Interviewer: The target is a tail terminator from an unclassified Caudoviricetes phage, possibly just one domain: MSFPDPTVTARAYLTPRLDAPVFLDEPDSDTYDYREPCVIINDVGSRVLYQGVFLDAFLHFDVRGVSRETCEILAGRVRDLMNAWESVDSSVVIQDGKDFPKWSPEADRRIPAYEFSFRAWLRPSTK

The starting nanobody, numbered sequentially along its chain, is: QVQLQESGGGLVQAGGSLRLSCAASAAGLTIAIMGWYRQAPGKERAAAAAALSNGYLWAADSVKGRFTISRDNAKNTVYLQMNSLKPEDTAVYYCAAPVEEDLDSIYWGQGTQVTVSS

This is the structural model for those sequences.
Amino acid sequence: MSFPDPTVTARAYLTPRLDAPVFLDEPDSDTYDYREPCVIINDVGSRVLYQGVFLDAFLHFDVRGVSRETCEILAGRVRDLMNAWESVDSSVVIQDGKDFPKWSPEADRRIPAYEFSFRAWLRPSTK
Amino acid sequence: QVQLQESGGGLVQAGGSLRLSCAASAAGLTIAIMGWYRQAPGKERAAAAAALSNGYLWAADSVKGRFTISRDNAKNTVYLQMNSLKPEDTAVYYCAAPVEEDLDSIYWGQGTQVTVSS
Repeated sequence: MSFPDPTVTARAYLTPRLDAPVFLDEPDSDTYDYREPCVIINDVGSRVLYQGVFLDAFLHFDVRGVSRETCEILAGRVRDLMNAWESVDSSVVIQDGKDFPKWSPEADRRIPAYEFSFRAWLRPSTK
Repeated sequence: QVQLQESGGGLVQAGGSLRLSCAASAAGLTIAIMGWYRQAPGKERAAAAAALSNGYLWAADSVKGRFTISRDNAKNTVYLQMNSLKPEDTAVYYCAAPVEEDLDSIYWGQGTQVTVSS
């Protein structure tokens, strides 16, 4: 069995449901104004389970906005969407969607940001 | 340590049914996944079905619609209802539960033979 990258899978789910772009890396400052809202997804410890039957996806979300208030609102929406993921995709089983978004601004550029973690088990691709 | 005890195997004609059960000796512990693997003659052991402690149920495509897994968390017991059995379902069926510290390592039962005659 093979598994797609869980950050790619999560981005594909989130992108049509958000107005802000979703990145899998720090966006290039030449192509995106770092002061505009965005979401960055990182894989922070994904591993296979049960001899390859499931992927234990452990994801981190860095949610940026123009102000603390707008950033908090966007982070809450992203978290709500992630907790709704299994209701629209039967291949997803949420294990821990309880992490509450916390204030985590980027100090050097003074970027308002919230962060939270999320854990779900994914089934392998049927292809 | 987790110890697994299977029961319910046997000989059955094609189209018939069997129900397997597996009880885990792990009082006070929640076992994250319990399920069934099977090993047909000359084949590698393969996952057939799994039941997560949160109620999620999975079955491999080869048995989907014919096998139904269920789980009683209070008894640490998992059941496999096997319907519409085919000769290719002939295998040793192993109950399986992961090692808590390494969810890719598995405690195995001794296995129960299922033989489906044509």

What is the site like?

Designer: The target's strands supply Arg47, Leu49, Phe54, Asp56, Val93, Ile94, Gln95 and Trp121, and its loops add Tyr50, Gln51, Val53, Ser90, Ser91 and Arg123. The starting nanobody has no reliable placement on the target. All structures and binding effects here are computed, not measured.

Interviewer: Is the I33R mutant, in CDR1, predicted to bind more strongly or more weakly than the start?

Designer: More weakly. A branched hydrocarbon becomes a long, charged side chain, but neither version docks convincingly, so contacts cannot say why.

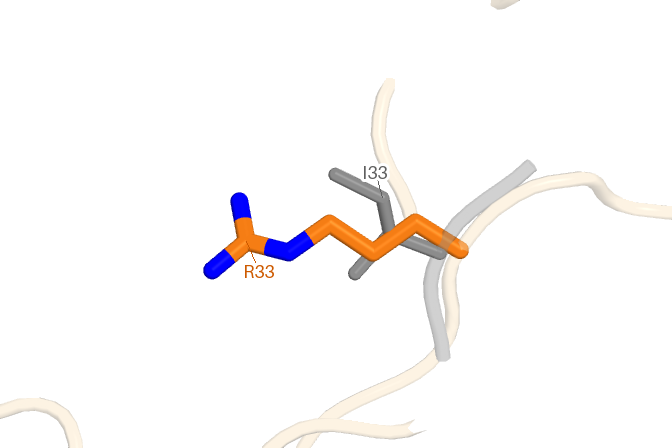
I33R, with the old binder overlaid on the new pose, the old side chain gray and the new orange; target residues, blue in close-ups, are too distant to appear. Dashes in these pictures mark polar contacts in a single prediction; the discussion ignores those that don't recur across predictions.

Interviewer: Does G35T+L103R bind less well than the start?

Designer: Yes, less well, by prediction. CDR1 gains a branched side chain and CDR3 a positive charge. With placement still uncertain, neither can be singled out.

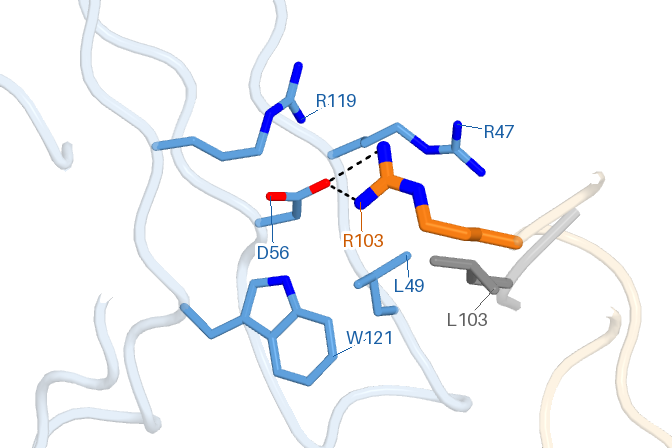
L103R, with target Arg47, Leu49, Asp56, Arg119 and Trp121.

Interviewer: Is binding gained or reduced with G35Y+L52A?

Designer: Reduced, in the model. This adds a ring to CDR1 and trims a hydrophobic side chain in CDR2, with no dependable interface to interpret.

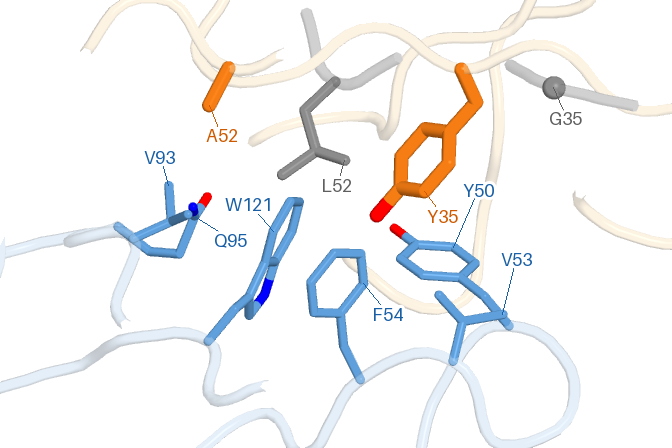
G35Y+L52A, with target residues including Tyr50, Phe54 and Trp121.

Interviewer: Is binding impaired by M34I+Y56W?

Designer: Yes, it is predicted to be. CDR1 keeps a hydrophobic residue and CDR2 gets a larger aromatic one, but the mutant finds no settled position.

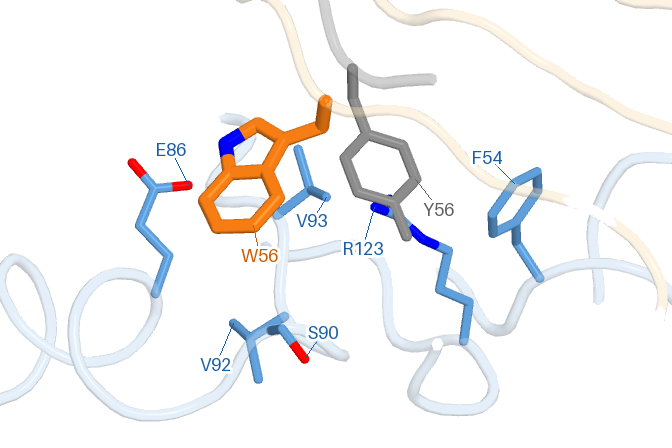
Y56W, with target residues including Phe54, Ser90 and Arg123.

Interviewer: Does D104E, in CDR3, tend to improve or spoil binding?

Designer: Neither, in the predictions. The acid grows by one carbon and keeps its charge, and docking stays uncertain.

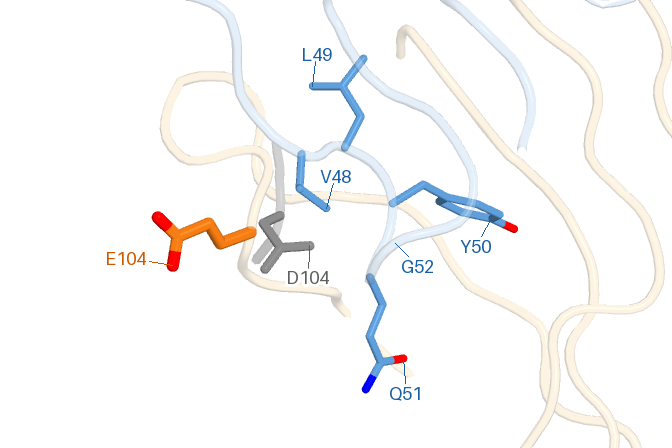
D104E, with the target stretch from Val48 to Gly52.

Interviewer: Would Y56L+D104E outcompete the starting design?

Designer: No, it is expected to lose. Since D104E alone makes little difference, losing the binder's Tyr56 is the likelier cause, though there are no trustworthy contacts to check. The start remains the best design so far.

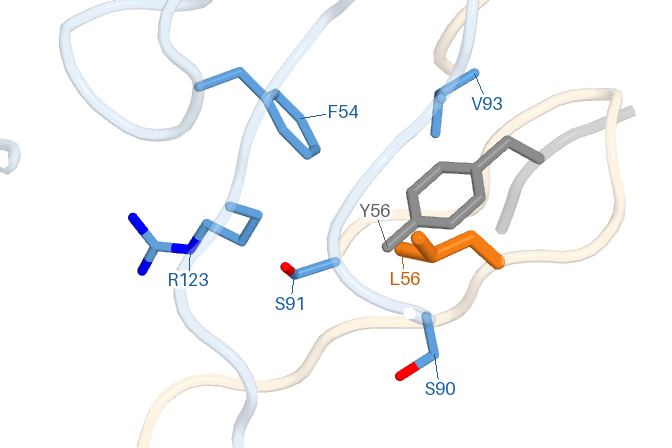
Y56L, with target Phe54, Ser90, Ser91, Val93 and Arg123.

Interviewer: Is P98I a stronger binder or a weaker one?

Designer: A stronger one, as modelled, and it becomes the best design so far. The nanobody now has a credible placement, with Ile98 in CDR3 brushing target Tyr50. So light a contact hardly explains the gain. Removing proline's backbone constraint may let the loop take a more suitable shape.

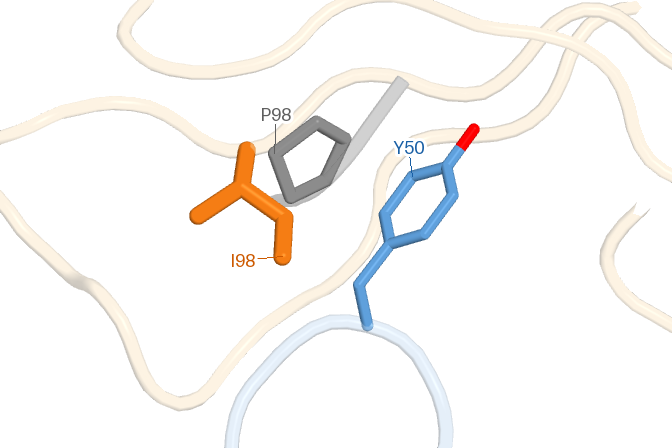
P98I, with target Tyr50.

Interviewer: Does N54S+L103P bind less well than that design?

Designer: No, it is predicted to bind better, and both substitutions carry forward. In CDR2, Asn54 only grazes target Val93, whereas the shorter Ser54 sits against target Ser90 and hydrogen-bonds to its backbone. In CDR3, Leu103 skims target Arg47, Leu49, Asp56 and Arg119, whereas Pro103 rests on target Trp121, and proline rings generally suit aromatic faces.

Binder Leu52 also trades target Trp121 for Ser91, and binder Tyr56 gains target Ser90 and Ser91. Either substitution, or both, could be responsible.

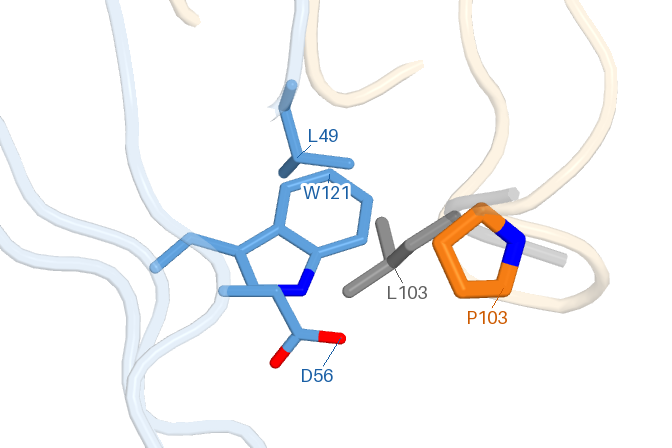
L103P, with the old binder overlaid on the new pose, beside target Leu49, Asp56 and Trp121.

Interviewer: Is binding gained or reduced with G28T?

Designer: Neither; predicted binding is about unchanged. This CDR1 position makes no consistent target contact with either residue, so Gly28 stays.

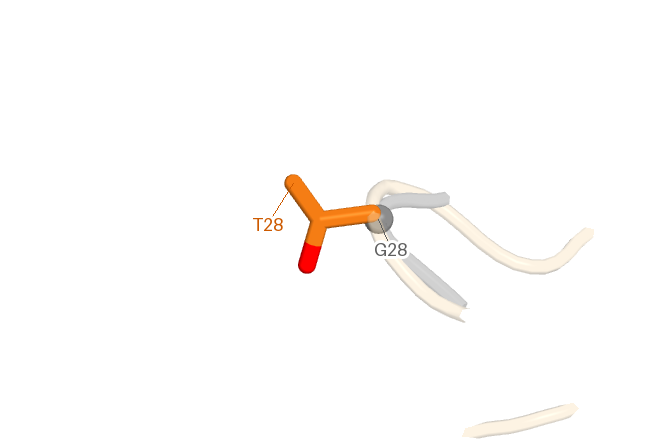
G28T, with no target residue near enough to draw.

Interviewer: Is binding impaired by A96R?

Designer: Yes, severely, in the prediction. Ala96, at the base of CDR3, lightly touches target Tyr50, and with arginine the nanobody loses its defined placement. There is probably too little room for a long, charged side chain.

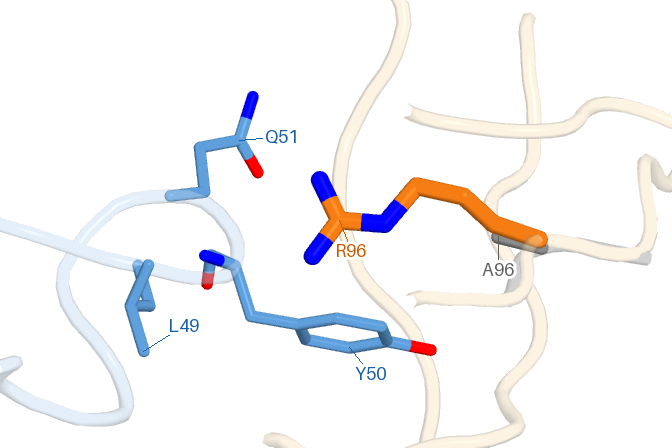
A96R overlaid on the earlier design's pose, with target Leu49, Tyr50 and Gln51.

Interviewer: Does L52Y+E100Q tend to improve or spoil binding?

Designer: It spoils predicted binding badly. Binder Leu52 lies against target Phe54 and Ser91, while binder Glu100 just reaches target Val93, Gln95 and Trp121. The mutant no longer docks reliably. Tyrosine may crowd leucine's space, but I cannot separate that from neutralizing the glutamate.

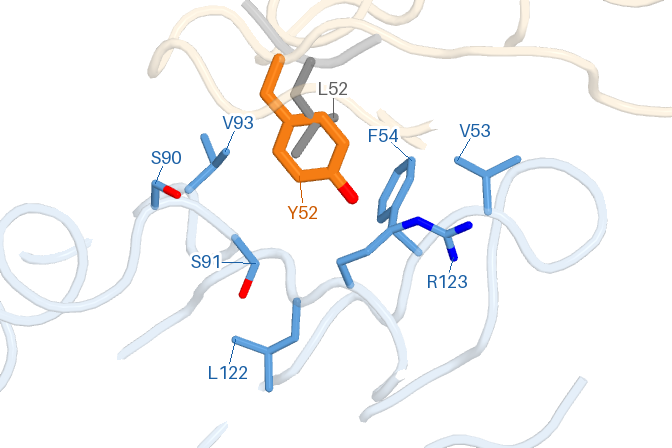
L52Y, with target residues including Phe54, Ser91 and Val93.

Interviewer: Would A96S+P103L outcompete the best design so far?

Designer: No, it is expected to lose by a wide margin. Binder Ser96 makes closer contact than alanine with target Tyr50, including a hydrogen bond. Leu103 still meets target Trp121, and binder Leu52 gains target Val93.

However, the framework loses ground: the backbone of binder Trp36 no longer bonds to target Tyr50, and binder Ala47 parts from target Tyr50 and Gln51. Whichever substitution causes that, a new hydrogen bond apparently need not pay for a disturbed fit elsewhere.

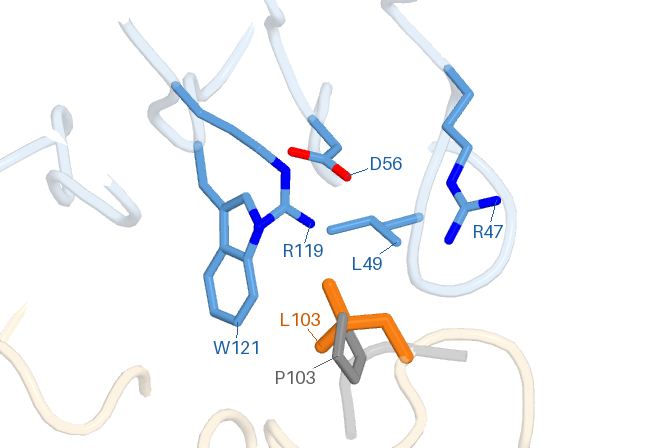
P103L, with target Arg47, Leu49, Asp56, Arg119 and Trp121.

Interviewer: Which describes E100F, stronger or weaker?

Designer: Stronger, by prediction, making it the best design so far. Where the binder's glutamate only skirts target Val93, Gln95 and Trp121, phenylalanine lies against them, and its backbone hydrogen-bonds to Gln95. Binder Ile33 and Ile98 also gain target Leu49, and binder Leu52 gains target Val93. This largely nonpolar patch probably suits a ring better than a charge that is costly to strip of water.

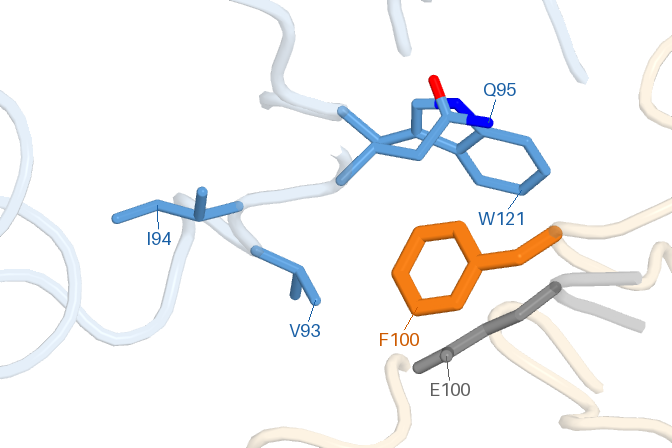
E100F, with target Val93, Ile94, Gln95 and Trp121.

Interviewer: Does P103F+D104E bind less well than that?

Designer: Yes, less well in the model. Binder Phe103 spreads beyond proline's partner, target Trp121, onto Arg47, Asp56, Gln95 and Arg119. Binder Glu104 keeps aspartate's salt bridge to target Arg47 and lies along that side chain too. But binder Ile33 and Ile98 lose target Leu49. The added bulk may push CDR3 outward, costing hydrophobic contact, so neither substitution is kept.

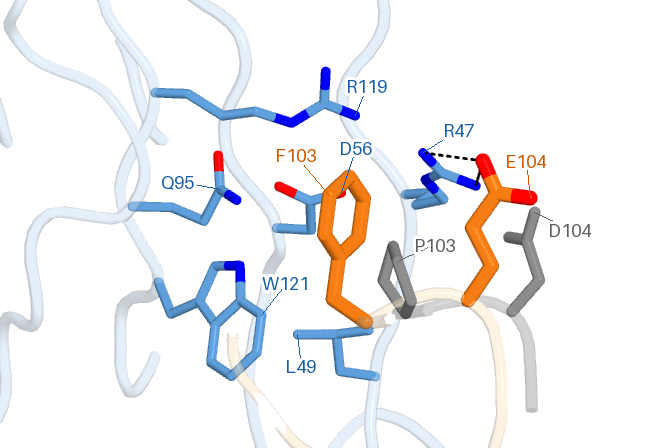
P103F+D104E, with target Arg47, Leu49, Asp56, Gln95, Arg119 and Trp121.

Interviewer: Is binding gained or reduced with W58A+D104E?

Designer: Greatly reduced, in the prediction. Beforehand, Trp58 in CDR2 covers target Val53 and binder Asp104 pairs with target Arg47; afterwards, no placement is dependable. Glu104 can form that salt bridge in the preceding mutant, so I suspect the loss of the large ring, though it is not tested alone.

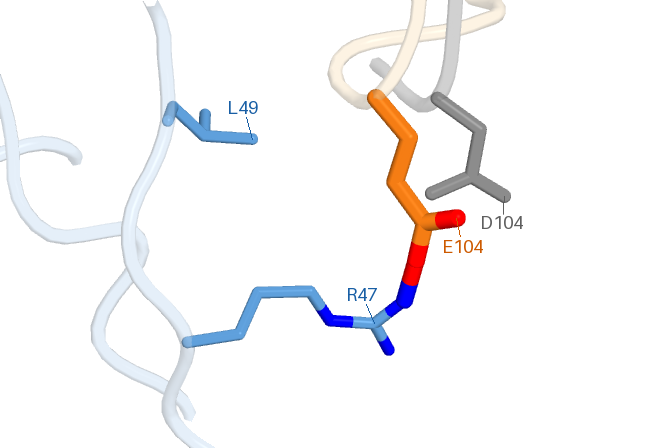
D104E, with target Arg47 and Leu49.

Interviewer: Is binding impaired by A32S+W58Y?

Designer: Not at all; predicted binding is enhanced, and this becomes the best design so far. Ser32 in CDR1 touches target Trp121, as alanine does. Binder Tyr58 keeps tryptophan's contact with target Val53 and adds Arg123, a plausible partner for a ring with a polar tip. Framework Tyr37 gains a hydrogen bond to the backbone of target Gln51.

Some contacts go: binder Ala50 leaves target Phe54, binder Leu52 leaves Val93, and binder Phe100 leaves Trp121. The credit belongs to the pair of substitutions.

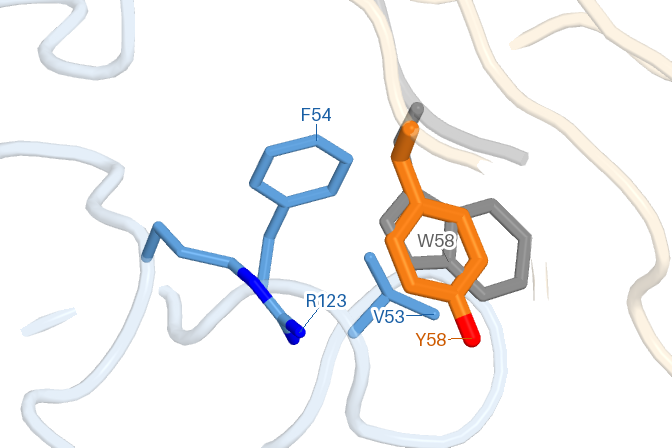
W58Y, with target Val53, Phe54 and Arg123.

Interviewer: Does Y58W+D104T tend to improve or spoil binding?

Designer: It seems to do neither in the predictions, so Tyr58 and Asp104 stay. The restored tryptophan holds target Val53 but misses Arg123, and threonine retains only a glancing contact with target Arg47 in place of the salt bridge. Unless the substitutions offset each other, neither lost interaction matters much.

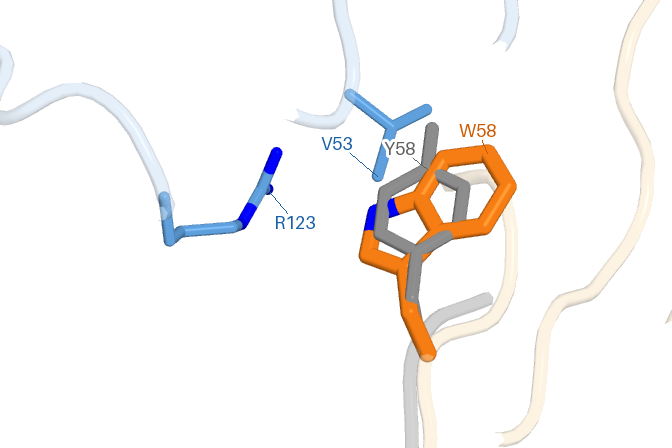
Y58W, with target Val53 and Arg123.

Interviewer: Would P103G outcompete the best design so far?

Designer: No, it is expected to fall far behind. Binder Pro103 rests on target Trp121, and with glycine the whole docking becomes uncertain. Glycine removes the ring and frees the backbone, so proline probably supplies contact surface, loop shape, or both.

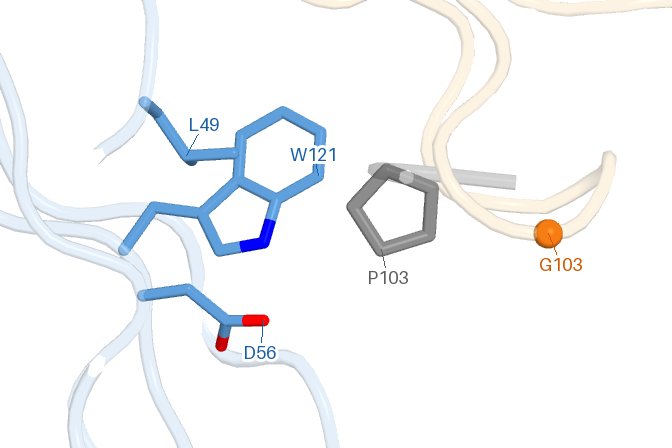
P103G overlaid on the earlier design's pose, with target Leu49, Asp56 and Trp121.

Interviewer: Which design comes out best overall?

Designer: The one carrying A32S+N54S+W58Y+P98I+E100F+L103P. It is predicted to bind far better than the start, with a confidently modelled interface: QVQLQESGGGLVQAGGSLRLSCAASAAGLTISIMGWYRQAPGKERAAAAAALSSGYLYAADSVKGRFTISRDNAKNTVYLQMNSLKPEDTAVYYCAAIVFEDPDSIYWGQGTQVTVSS

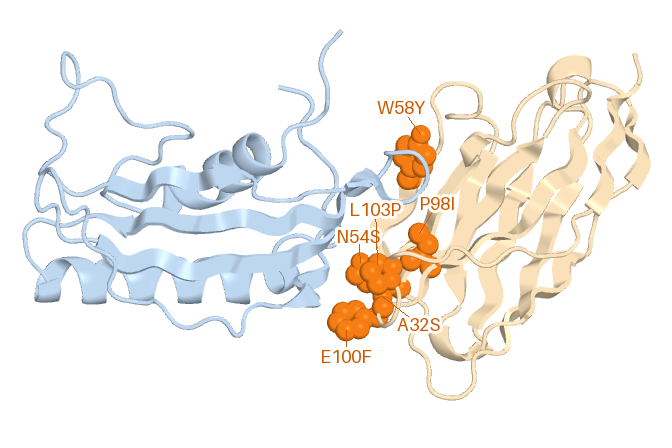
The whole final complex, with the target pale blue, the binder pale orange and the side chains that differ from the start as orange spheres.

Interviewer: What does this target want from a binder?

Designer: The predictions favor nonpolar cover for its exposed hydrophobic residues. Binder Ile33 meets target Tyr50, Phe54 and Trp121, and Ile98 meets target Leu49, Tyr50 and Trp121. Binder Phe100 covers target Val93 and Gln95, while Pro103 and the small Ser32 sit against target Trp121. The evidence is clearest for isoleucine at 98, phenylalanine at 100 and proline at 103, each compared through a single substitution.

In CDR2, they favor Leu52 and Tyr56 against target Phe54 and Ser91, a small hydrogen-bonding residue at 54 beside target Ser90, and an aromatic ring at 58 over target Val53. The framework matters too: binder Trp36, Tyr37, Arg45, Ala47 and Ala49 hold target Tyr50 and Gln51 through hydrogen bonds involving backbone atoms. The salt bridge from binder Asp104 to target Arg47 looks optional.

They disfavor arginine at binder positions 33 and 96, and glycine at 103. Less certainly, since these come in pairs, they disfavor alanine at 58, replacing Leu52 or Tyr56, and larger side chains at 35 or 103. Above all, the predictions argue against local gains that cost the binder its hold on target Leu49, Tyr50 and Gln51.